Covering an oily patch ringed with charge: a minibinder against a phage neck protein

Oily surface is easy to find on this target and harder to cover well. The site combines the exposed face of a β-sheet, a helix rich in aromatic side chains, and a flexible stretch at the start of the chain. Most of it is nonpolar, which favors a binder with a greasy face of its own. But positively charged side chains sit among the oily ones, so a residue facing the site may meet either kind of neighbor, sometimes both at once.

The target is the phage neck terminator protein from Sodalis; neck proteins help join the head of a tailed phage to its tail. The binder is a minibinder of 74 residues. Everything below, structures and outcomes alike, is computed from a model's view of the interface, and nothing has been measured.

Target sequence: MMQVTLTLDDILDVLQAFLVGNIGIGEVWSSQVNRVPMPHGDVAIMTPLFFKRLGTTWATNQDTGNTDSSTVTKHVLRTLDVQIDLYGRHAAENAVMLETLFRDGYAVDAIHALHPAITPLYASDVHQNVFNTDAHQYLERYIVTLTMQTQIDIIIPQAFFDWAAVSPYQADQETLA

Starting design: SEELMEQFVDLVEEVGFVGDSERVEEMIRRLIRKFPNPGVYQLIAELLEISDSPMAREVKRRLEEIVEEERRNQ

Backbone model:
Amino acid sequence: MMQVTLTLDDILDVLQAFLVGNIGIGEVWSSQVNRVPMPHGDVAIMTPLFFKRLGTTWATNQDTGNTDSSTVTKHVLRTLDVQIDLYGRHAAENAVMLETLFRDGYAVDAIHALHPAITPLYASDVHQNVFNTDAHQYLERYIVTLTMQTQIDIIIPQAFFDWAAVSPYQADQETLA
Amino acid sequence: SEELMEQFVDLVEEVGFVGDSERVEEMIRRLIRKFPNPGVYQLIAELLEISDSPMAREVKRRLEEIVEEERRNQ
């Protein structure tokens, strides 16, 4: 069976754990949740933005001597940008802490302890924004965009390629290198 | 081949991170058109199955229709 070792949900779960456990924000939501409730305290909202290829992908083979259990793994390095919107009484303090710690080796160690395939790279400067809400005339928002490297492995059973190679009408089809 | 794997990696990214169903269908059509073998169909089906988004489920439901449309147009 084909496997993908790191999903967007995995990445957002790791960020949520970091924001709650290491920054101390009481409530963290993904902006992709339908109808986000109005926050009552310190809140962070995560919005994934850009997913960019960092360079050449590469492959390795896991040869067990049996095509039913042998695999090819494609290794993929990407960056992901996630916008963090911070609200609440301590939003400015939380934003500065997030900016500071995410740029530091502290975040590298903390996030690697949660998932080894995710590496913090950079945090943007803190930006302040004020907007109107349905329930409030003006609400202050602090924004920090986090950039991290991700390694995504795609594990494909060799049997998928062996089937293609033995088909009579597809004998001259190119297979995975 | 390397081209198949590169295009499949692009599809994995679109299905898992970007989530645009029209783009996913176009990429599937391109893959099937360029690599018309059962192994490629199986890879696409498995990708859509392991992805648990409404977009992936809809594309999975339509996958047989998409393949037949591409073969008719070839």
């Amino acid at each position: 069976m084909m496997q993908v070792t790191l999903t967007l949900d995995d990445i957002l779960d790791v960020l949520q754990a970091f924001l709650v456990g290491n920054i101390g924000i009481g409530e963290v939501w993904s902006s992709q949740v339908n109808r986000v409730p109005m926050p009552h305290g310190d809140v962070a909202i995560m919005t994934p933005l850009f997913f960019k290829r960092l360079g050449t992908t590469w492959a390795t083979n896991q040869d067990t001597g049996n095509t039913d259990s042998s695999t090819v793994t494609k290794h993929v390095l990407r960056t992901l940008d996630v916008q963090i919107d911070l609200y609440g009484r301590h939003a400015a303090e939380n934003a500065v802490m997030l900016e500071t710690l995410f740029r530091d080796g502290y975040a590298v160690d903390a996030i690697h302890a949660l998932h080894p395939a995710i590496t913090p790279l950079y945090a943007s400067d803190v930006h302040q924004n004020v907007f109107n809400t349905d329930a409030h005339q003006y609400l202050e928002r602090y924004i920090v965009t986090l950039t991290m490297q991700t390694q995504i492995d795609i594990i494909i059973p060799q049997a998928f390629f062996d089937w293609a190679a033995v088909s009579p009408y597809q004998a001259d089809q190119e297979t995975l290198a | 081949s390397e081209e198949l794997m590169e295009q499949f990696v692009d599809l994995v990214e679109e299905v898992g991170f970007v989530g645009d169903s029209e783009r996913v269908e176009e990429m599937i059509r391109r893959l099937i058109r360029k690599f018309p073998n059962p192994g490629v169909y199986q890879l696409i089906a498995e990708l859509l199955e392991i992805s648990d988004s409404p977009m992936a489920r809809e594309v999975k439901r339509r996958l047989e229709e998409i393949v037949e449309e591409e073969r008719r147009n070839q």

In the starting model, two of the binder's helices do most of the work. Helix 1 lays Met5, Phe8, Val9, Val12 and Phe17 against the target's sheet and the residues near it, while Asp10 and Glu13 form salt bridges with the target's Arg53 and Arg78. Helix 3 places Leu43, Leu47 and Ile50 near the target's Met2 and Phe160. The loop before helix 3 adds Pro38, against the target's Trp163. Each design below changes the parent sequence, meaning the best design so far.

Gly16 sits on helix 1, where it has no side chain to offer and only brushes the target's Leu8. What does leucine in place of Gly16 do to the interaction with the target? Prediction: it tightens the interaction, and this design becomes the parent sequence. Leu16 now rests against the target's Val4. The likely reason is simple: a nonpolar side chain covers a nonpolar neighbor where there was none before.

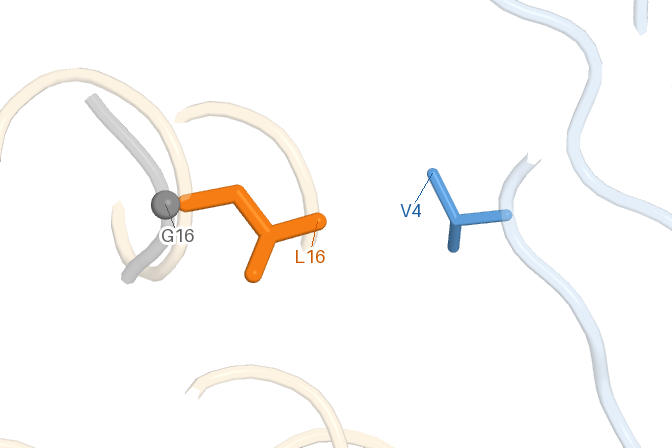
Leucine (orange) in place of Gly16 (gray), with the target's Val4 in blue. In every panel, a dashed line is a polar contact in that particular model; the discussion ignores those that don't recur across predictions.

Asn37 lies in the loop before helix 3, grazing the target's Ala164. With phenylalanine in place of Asn37, is the binder tighter or looser than the parent sequence? Prediction: looser, so Asn37 stays. The new ring does find nonpolar company, touching the target's Ala164 and Pro168. Those contacts don't explain the loss.

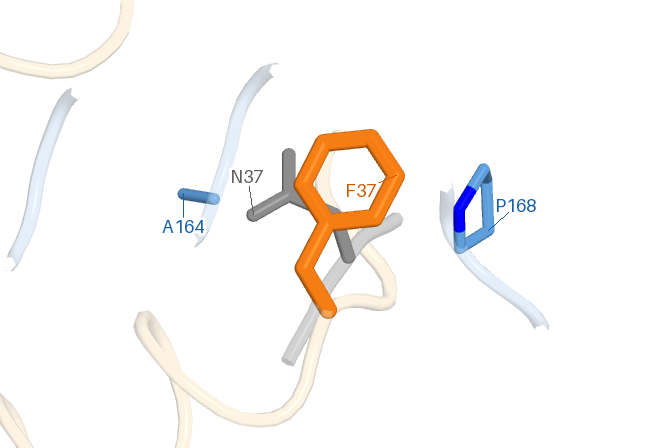
Phenylalanine in place of Asn37, near the target's Ala164 and Pro168.

The next design makes the same substitution with two others on helix 3: phenylalanine in place of Asn37, methionine in place of Val40 and methionine in place of Leu43. Val40 has no lasting contact with the target, while Leu43 rests on the target's Met2 and Phe160. How well does this binder bind? Prediction: probably better than before, and all three substitutions enter the parent sequence. Phe37 now meets the target's Phe160, Trp163 and Ala164, Met40 reaches Phe160, and Met43 adds Pro157 to the contacts Leu43 had. Long, flexible methionines may suit this aromatic surface, but the three changes came together, so none can claim the gain.

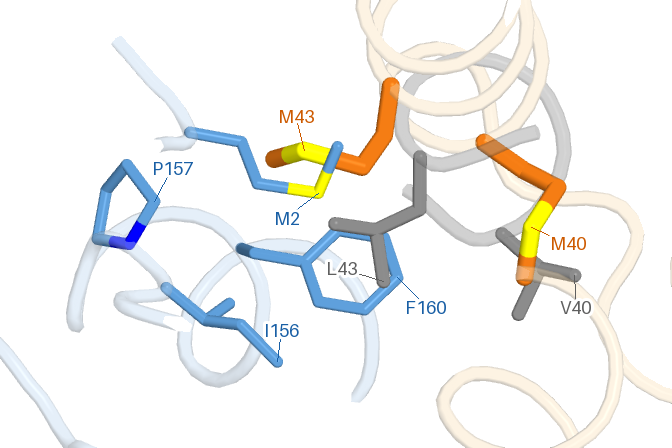
Methionines in place of Val40 and Leu43, near the target's Met2, Ile156, Pro157 and Phe160.

Glu46, on helix 3, uses its side chain to hydrogen-bond to the backbone of the target's Met2. How does the design with phenylalanine in place of Glu46 bind, compared with the parent sequence? Prediction: about equally well, and the parent is unchanged. Phe46 gives up the hydrogen bond and lies against the target's Met1 and Met2 instead. Nonpolar contact probably makes up for the lost polar one.

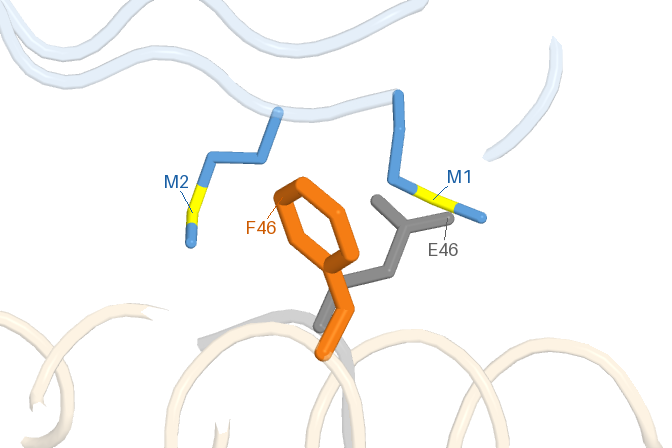
Phenylalanine in place of Glu46, near the target's Met1 and Met2.

Glu13, on helix 1, forms salt bridges with the target's Arg53 and Arg78 and also lies against Arg78. What is the net effect on binding of tyrosine in place of Glu13? Prediction: no notable effect, and Glu13 stays. Tyr13 keeps its place against Arg78 but loses both salt bridges, and the binder's Asp10 loses its own with Arg53. An aromatic ring can sit well against an arginine, which may offset the missing charge.

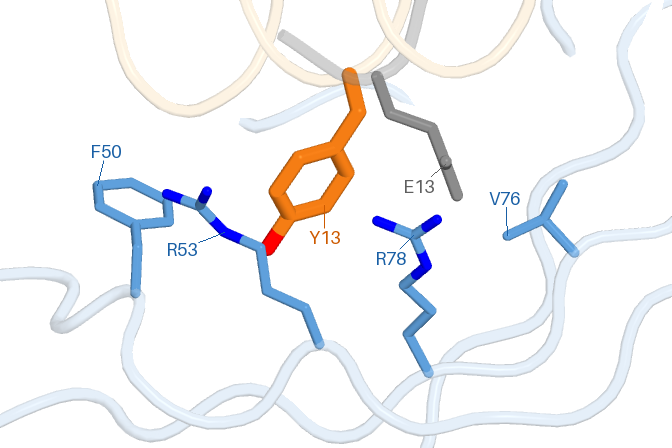
Tyrosine in place of Glu13, near the target's Phe50, Arg53, Val76 and Arg78.

Phe35 is in the loop before helix 3, just reaching the target's Gln170. What does methionine in place of Phe35 do to the interaction? Prediction: it loosens the interaction, and Phe35 stays. Met35 actually gains a contact with the target's Trp163, while the binder's Leu4 loses its contact with Phe160. The contacts leave the result largely unexplained.

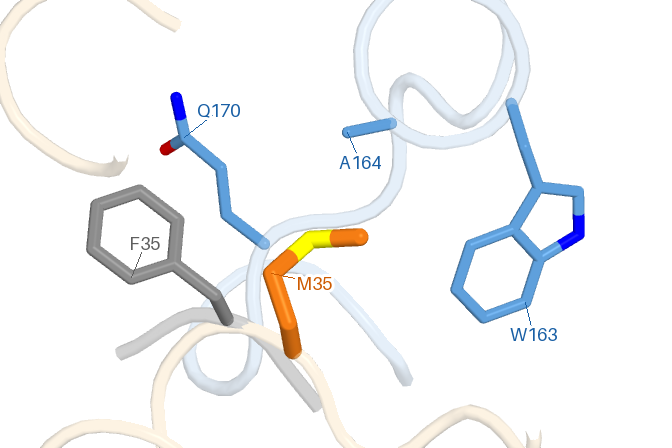
Methionine in place of Phe35, near the target's Trp163, Ala164 and Gln170.

Three substitutions on helix 1 come next: tyrosine in place of Met5, aspartate in place of Glu13 and isoleucine in place of Leu16. Met5 lies against the target's Val72, Lys74, Ile156 and Phe161, Glu13 bridges to Arg53 and Arg78, and Leu16 covers Val4. Is this binder tighter or looser than the parent sequence? Prediction: looser, and none of the three is kept. Tyr5 loses Ile156, Asp13 keeps both salt bridges, and Ile16 touches Thr7 as well as Val4. Tyrosine's polar hydroxyl may be a poor match for this oily pocket, though the design can't show which change does the harm.

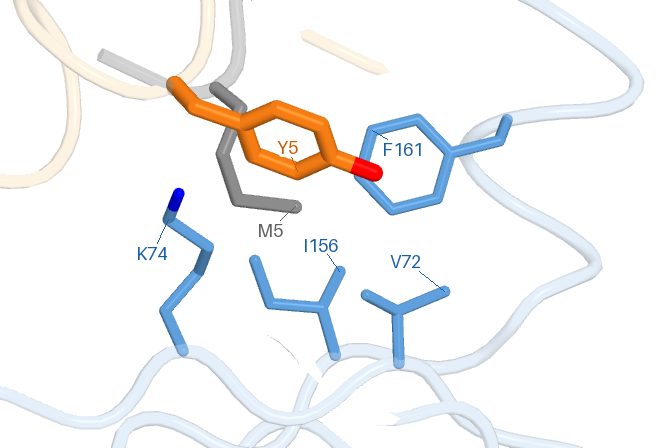
Tyrosine in place of Met5, near the target's Val72, Lys74, Ile156 and Phe161.

Glu13 is still in the parent sequence, paired with the target's Arg53 and Arg78. With arginine in place of Glu13, how well does the binder bind? Prediction: probably less well than before, so the parent stands. Arg13 ends up close to the target's Arg78, and the binder's Asp10 loses its salt bridge with Arg53. Two positive charges side by side repel, which likely accounts for the loss.

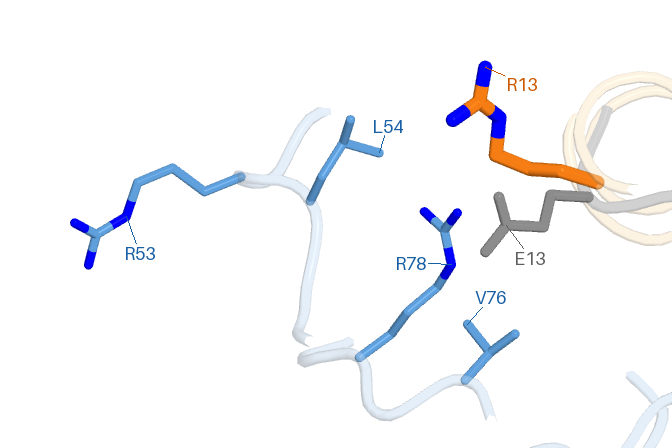
Arginine in place of Glu13, near the target's Arg53, Leu54, Val76 and Arg78.

Phe37, now part of the parent sequence, touches the target's Phe160, Trp163 and Ala164. How does the design with isoleucine in place of Phe37 bind by comparison? Prediction: much as the parent does, and Phe37 stays. Ile37 keeps Phe160 and Trp163 and gives up only Ala164. Both side chains are nonpolar, which may be most of what matters in this exchange.

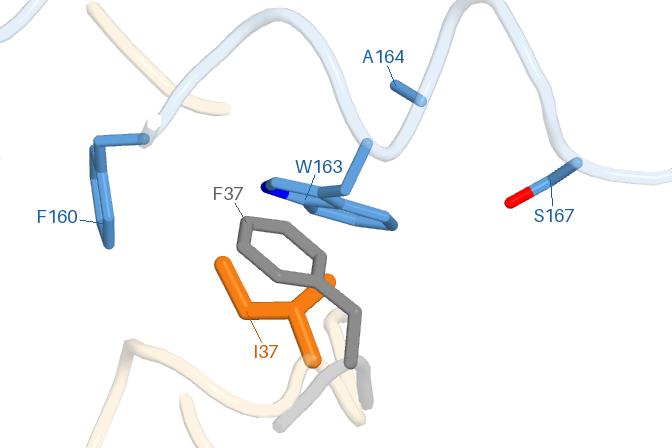
Isoleucine in place of Phe37, near the target's Phe160, Trp163, Ala164 and Ser167.

Leu47, on helix 3, rests against the target's Met2. What is the net effect on binding of arginine in place of Leu47? Prediction: a large net loss, and Leu47 stays. The model no longer settles on a trustworthy arrangement of the two chains, so there are no new contacts to read. The probable cause is a charged side chain placed where a nonpolar one had faced a nonpolar neighbor.

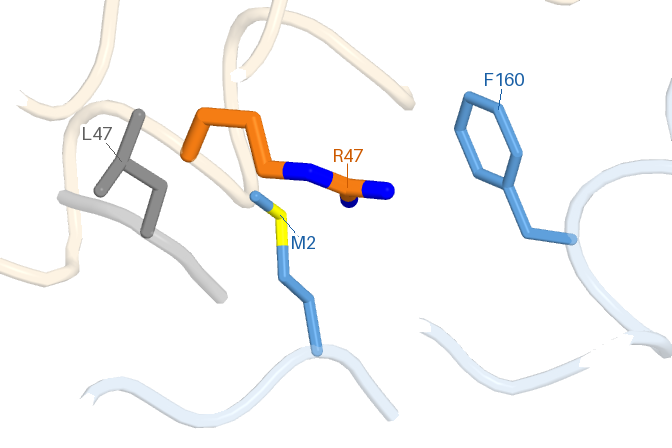
Arginine in place of Leu47, near the target's Met2 and Phe160.

Position 13 comes up again, with Glu13 still bridging to the target's Arg53 and Arg78. What does leucine in place of Glu13 do to the interaction? Prediction: it tightens the interaction, and Leu13 joins the parent sequence. Both of Glu13's salt bridges go, as does Asp10's with Arg53, and the binder shifts on the target. Leu13 now lies against the target's Val76, Ile152 and Ile154 as well as Arg78. Burying a nonpolar side chain among three others probably outweighs the lost charge pairs.

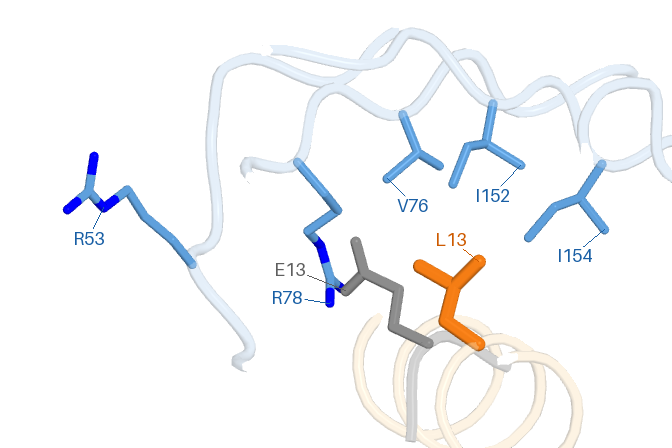
Leucine in place of Glu13, near the target's Arg53, Val76, Arg78, Ile152 and Ile154.

Leu4, near the start of helix 1, lies against the target's Trp163. With phenylalanine in place of Leu4, is the binder tighter or looser than the parent sequence? Prediction: looser, and Leu4 stays. Phe4 turns up against the target's Phe161 instead, and the binder shifts. Phe8 and Phe37 both lose Phe160, and Leu13 loses Ile152. The bulkier ring may be displacing neighbors that were already well placed.

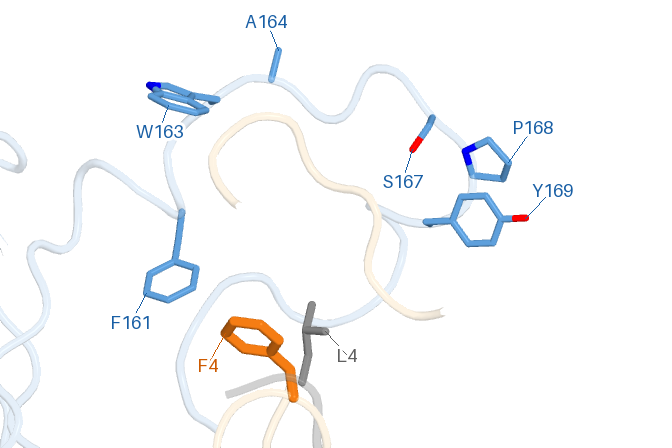
Phenylalanine in place of Leu4, near the target's Phe161, Trp163, Ala164, Ser167, Pro168 and Tyr169.

The next design carries tryptophan in place of Leu4, tryptophan in place of Glu14 and isoleucine in place of Glu46. Leu4 touches the target's Trp163, Glu14 has no lasting contact, and Glu46 lies against Met1 and hydrogen-bonds to the backbone of Met2. How well does this binder bind? Prediction: probably far less well than before, and the parent is unchanged. Trp4 meets the target's Phe161 and Ala164, Trp14 meets nothing, and Ile46 touches Met1, Met2 and Phe160. The binder shifts, and Phe37 and Met40 lose Phe160. Added bulk at position 4 may contribute, but the three changes can't be separated.

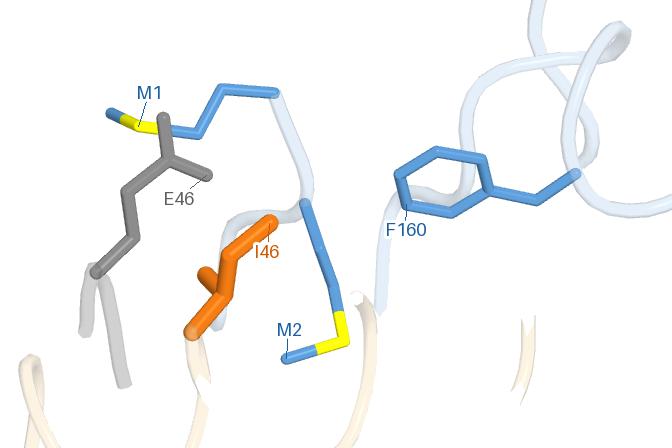
Isoleucine in place of Glu46, near the target's Met1, Met2 and Phe160.

Met43, on helix 3, touches the target's Met2, Pro157 and Phe160. How does the design with phenylalanine in place of Met43 bind, compared with the parent sequence? Prediction: far more weakly, so Met43 stays. Phe43 keeps only Met2, and the neighboring Met40 loses Phe160. A rigid ring probably can't follow this surface as a flexible methionine does.

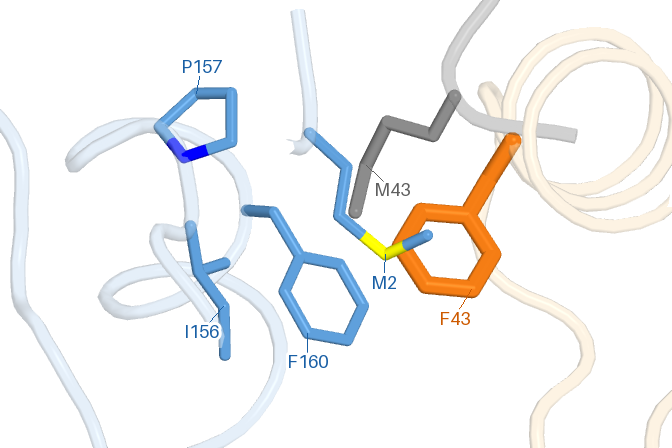
Phenylalanine in place of Met43, near the target's Met2, Ile156, Pro157 and Phe160.

Another triple follows: alanine in place of Ser1, aspartate in place of Glu14 and proline in place of Glu46. Ser1 hydrogen-bonds through its backbone to the backbone of the target's Ala164, Ala165 and Ser167. Glu14 has no lasting contact, and Glu46 holds Met1 and the backbone of Met2. What is the net effect on binding? Prediction: a large net loss, and all three are dropped. Ala1 only skims Ala164 and Ala165, Asp14 gains a salt bridge with Arg78, and Pro46 keeps Met1 but not the hydrogen bond. Proline tends to disrupt a helix, which makes it a suspect, though not an isolated one.

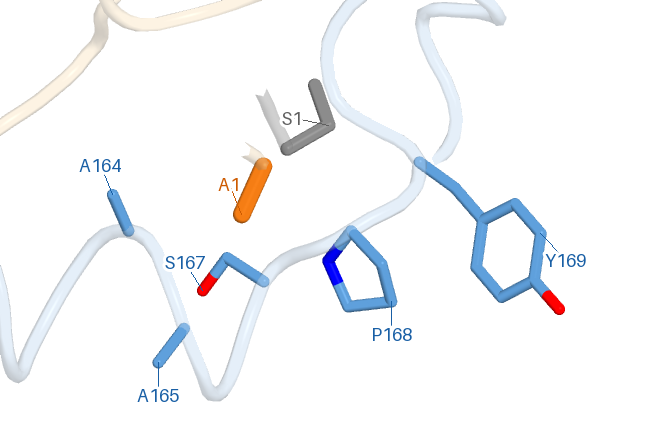
Alanine in place of Ser1, near the target's Ala164, Ala165, Ser167, Pro168 and Tyr169.

Phe35 has a fuller role now that Leu13 is in the parent sequence: it lies against the target's Phe160 and Trp163. What does methionine in place of Phe35 do to the interaction in this setting? Prediction: it loosens the interaction, and Phe35 stays. Met35 has no lasting contact, the binder shifts, and Phe8 and Phe37 lose Phe160. Here the loss of aromatic contact is a plausible reason.

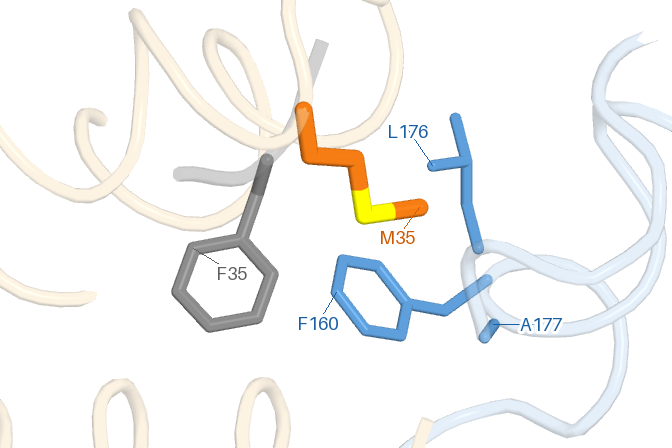
Methionine in place of Phe35, with the old binder laid onto the new pose, near the target's Phe160, Leu176 and Ala177.

Phe37 touches the target's Ala159, Phe160 and Trp163 in this parent. With tryptophan in place of Phe37, is the binder tighter or looser? Prediction: looser, and Phe37 stays. Trp37 sits against the target's Ala164 and Gln170 instead, the binder shifts, and Phe8 and Leu13 lose contacts with Phe160 and Ile152. The larger side chain probably doesn't fit where phenylalanine did.

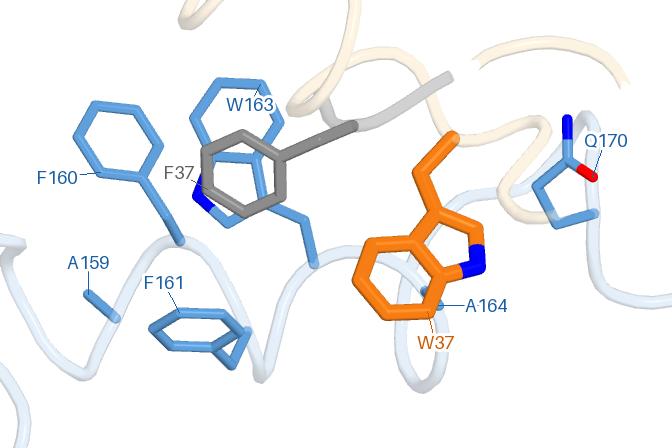
Tryptophan in place of Phe37, near the target's Ala159, Phe160, Phe161, Trp163, Ala164 and Gln170.

Glu46 still touches the target's Met1 and hydrogen-bonds to the backbone of Met2. With aspartate in place of Glu46, how well does the binder bind? Prediction: probably about as well as before, and Glu46 stays. Asp46 keeps the hydrogen bond and Met1, and also touches Met2. It carries the same charge on a slightly shorter side chain, so a similar result makes sense.

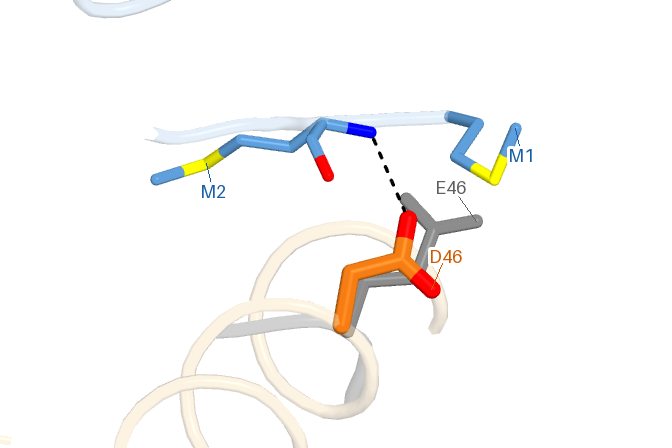
Aspartate in place of Glu46, near the target's Met1 and Met2.

The best design is therefore the parent sequence with Leu13, Leu16, Phe37, Met40 and Met43. It is predicted to bind far more tightly than the starting design, through an interface modelled with confidence.

Final design: SEELMEQFVDLVLEVLFVGDSERVEEMIRRLIRKFPFPGMYQMIAELLEISDSPMAREVKRRLEEIVEEERRNQ

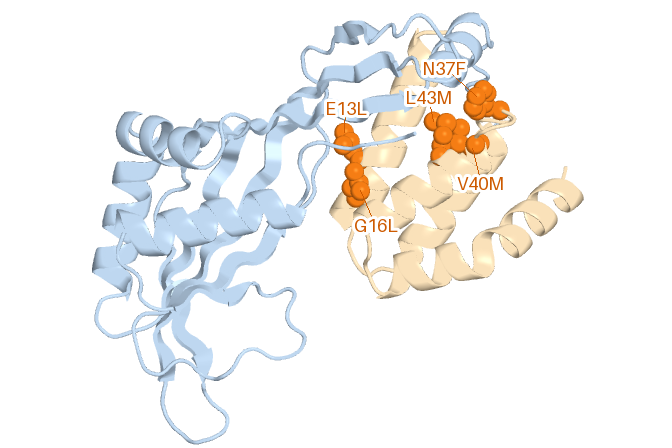
The whole final complex, with the target in pale blue, the binder in pale orange, and the side chains that differ from the start as orange spheres.

What does this target want from a binder? The predictions favor a continuous nonpolar face on helix 1. Leucine suits position 13, facing the target's Val76, Ile152 and Ile154; tyrosine there only matches glutamate, and arginine beside Arg78 is best avoided. Leucine at position 16 helps cover Val4. At position 4, leucine is preferred to phenylalanine.

In the loop, Phe35 is worth keeping, since methionine is predicted to weaken binding in both parents tested. Position 37 accepts phenylalanine or isoleucine but not tryptophan, and phenylalanine there helps only alongside the methionines at 40 and 43. On helix 3, methionine at 43 is strongly preferred to phenylalanine, and position 47 should stay nonpolar, with arginine the change to avoid. Position 46 is tolerant: glutamate, aspartate and phenylalanine come out about even, while isoleucine and proline appear only in losing combinations, so their own effects remain open.

Overall, the predictions favor nonpolar side chains that fit their neighbors over simply larger ones, and they count against placing positive charge near the target's arginines or in its oily patches.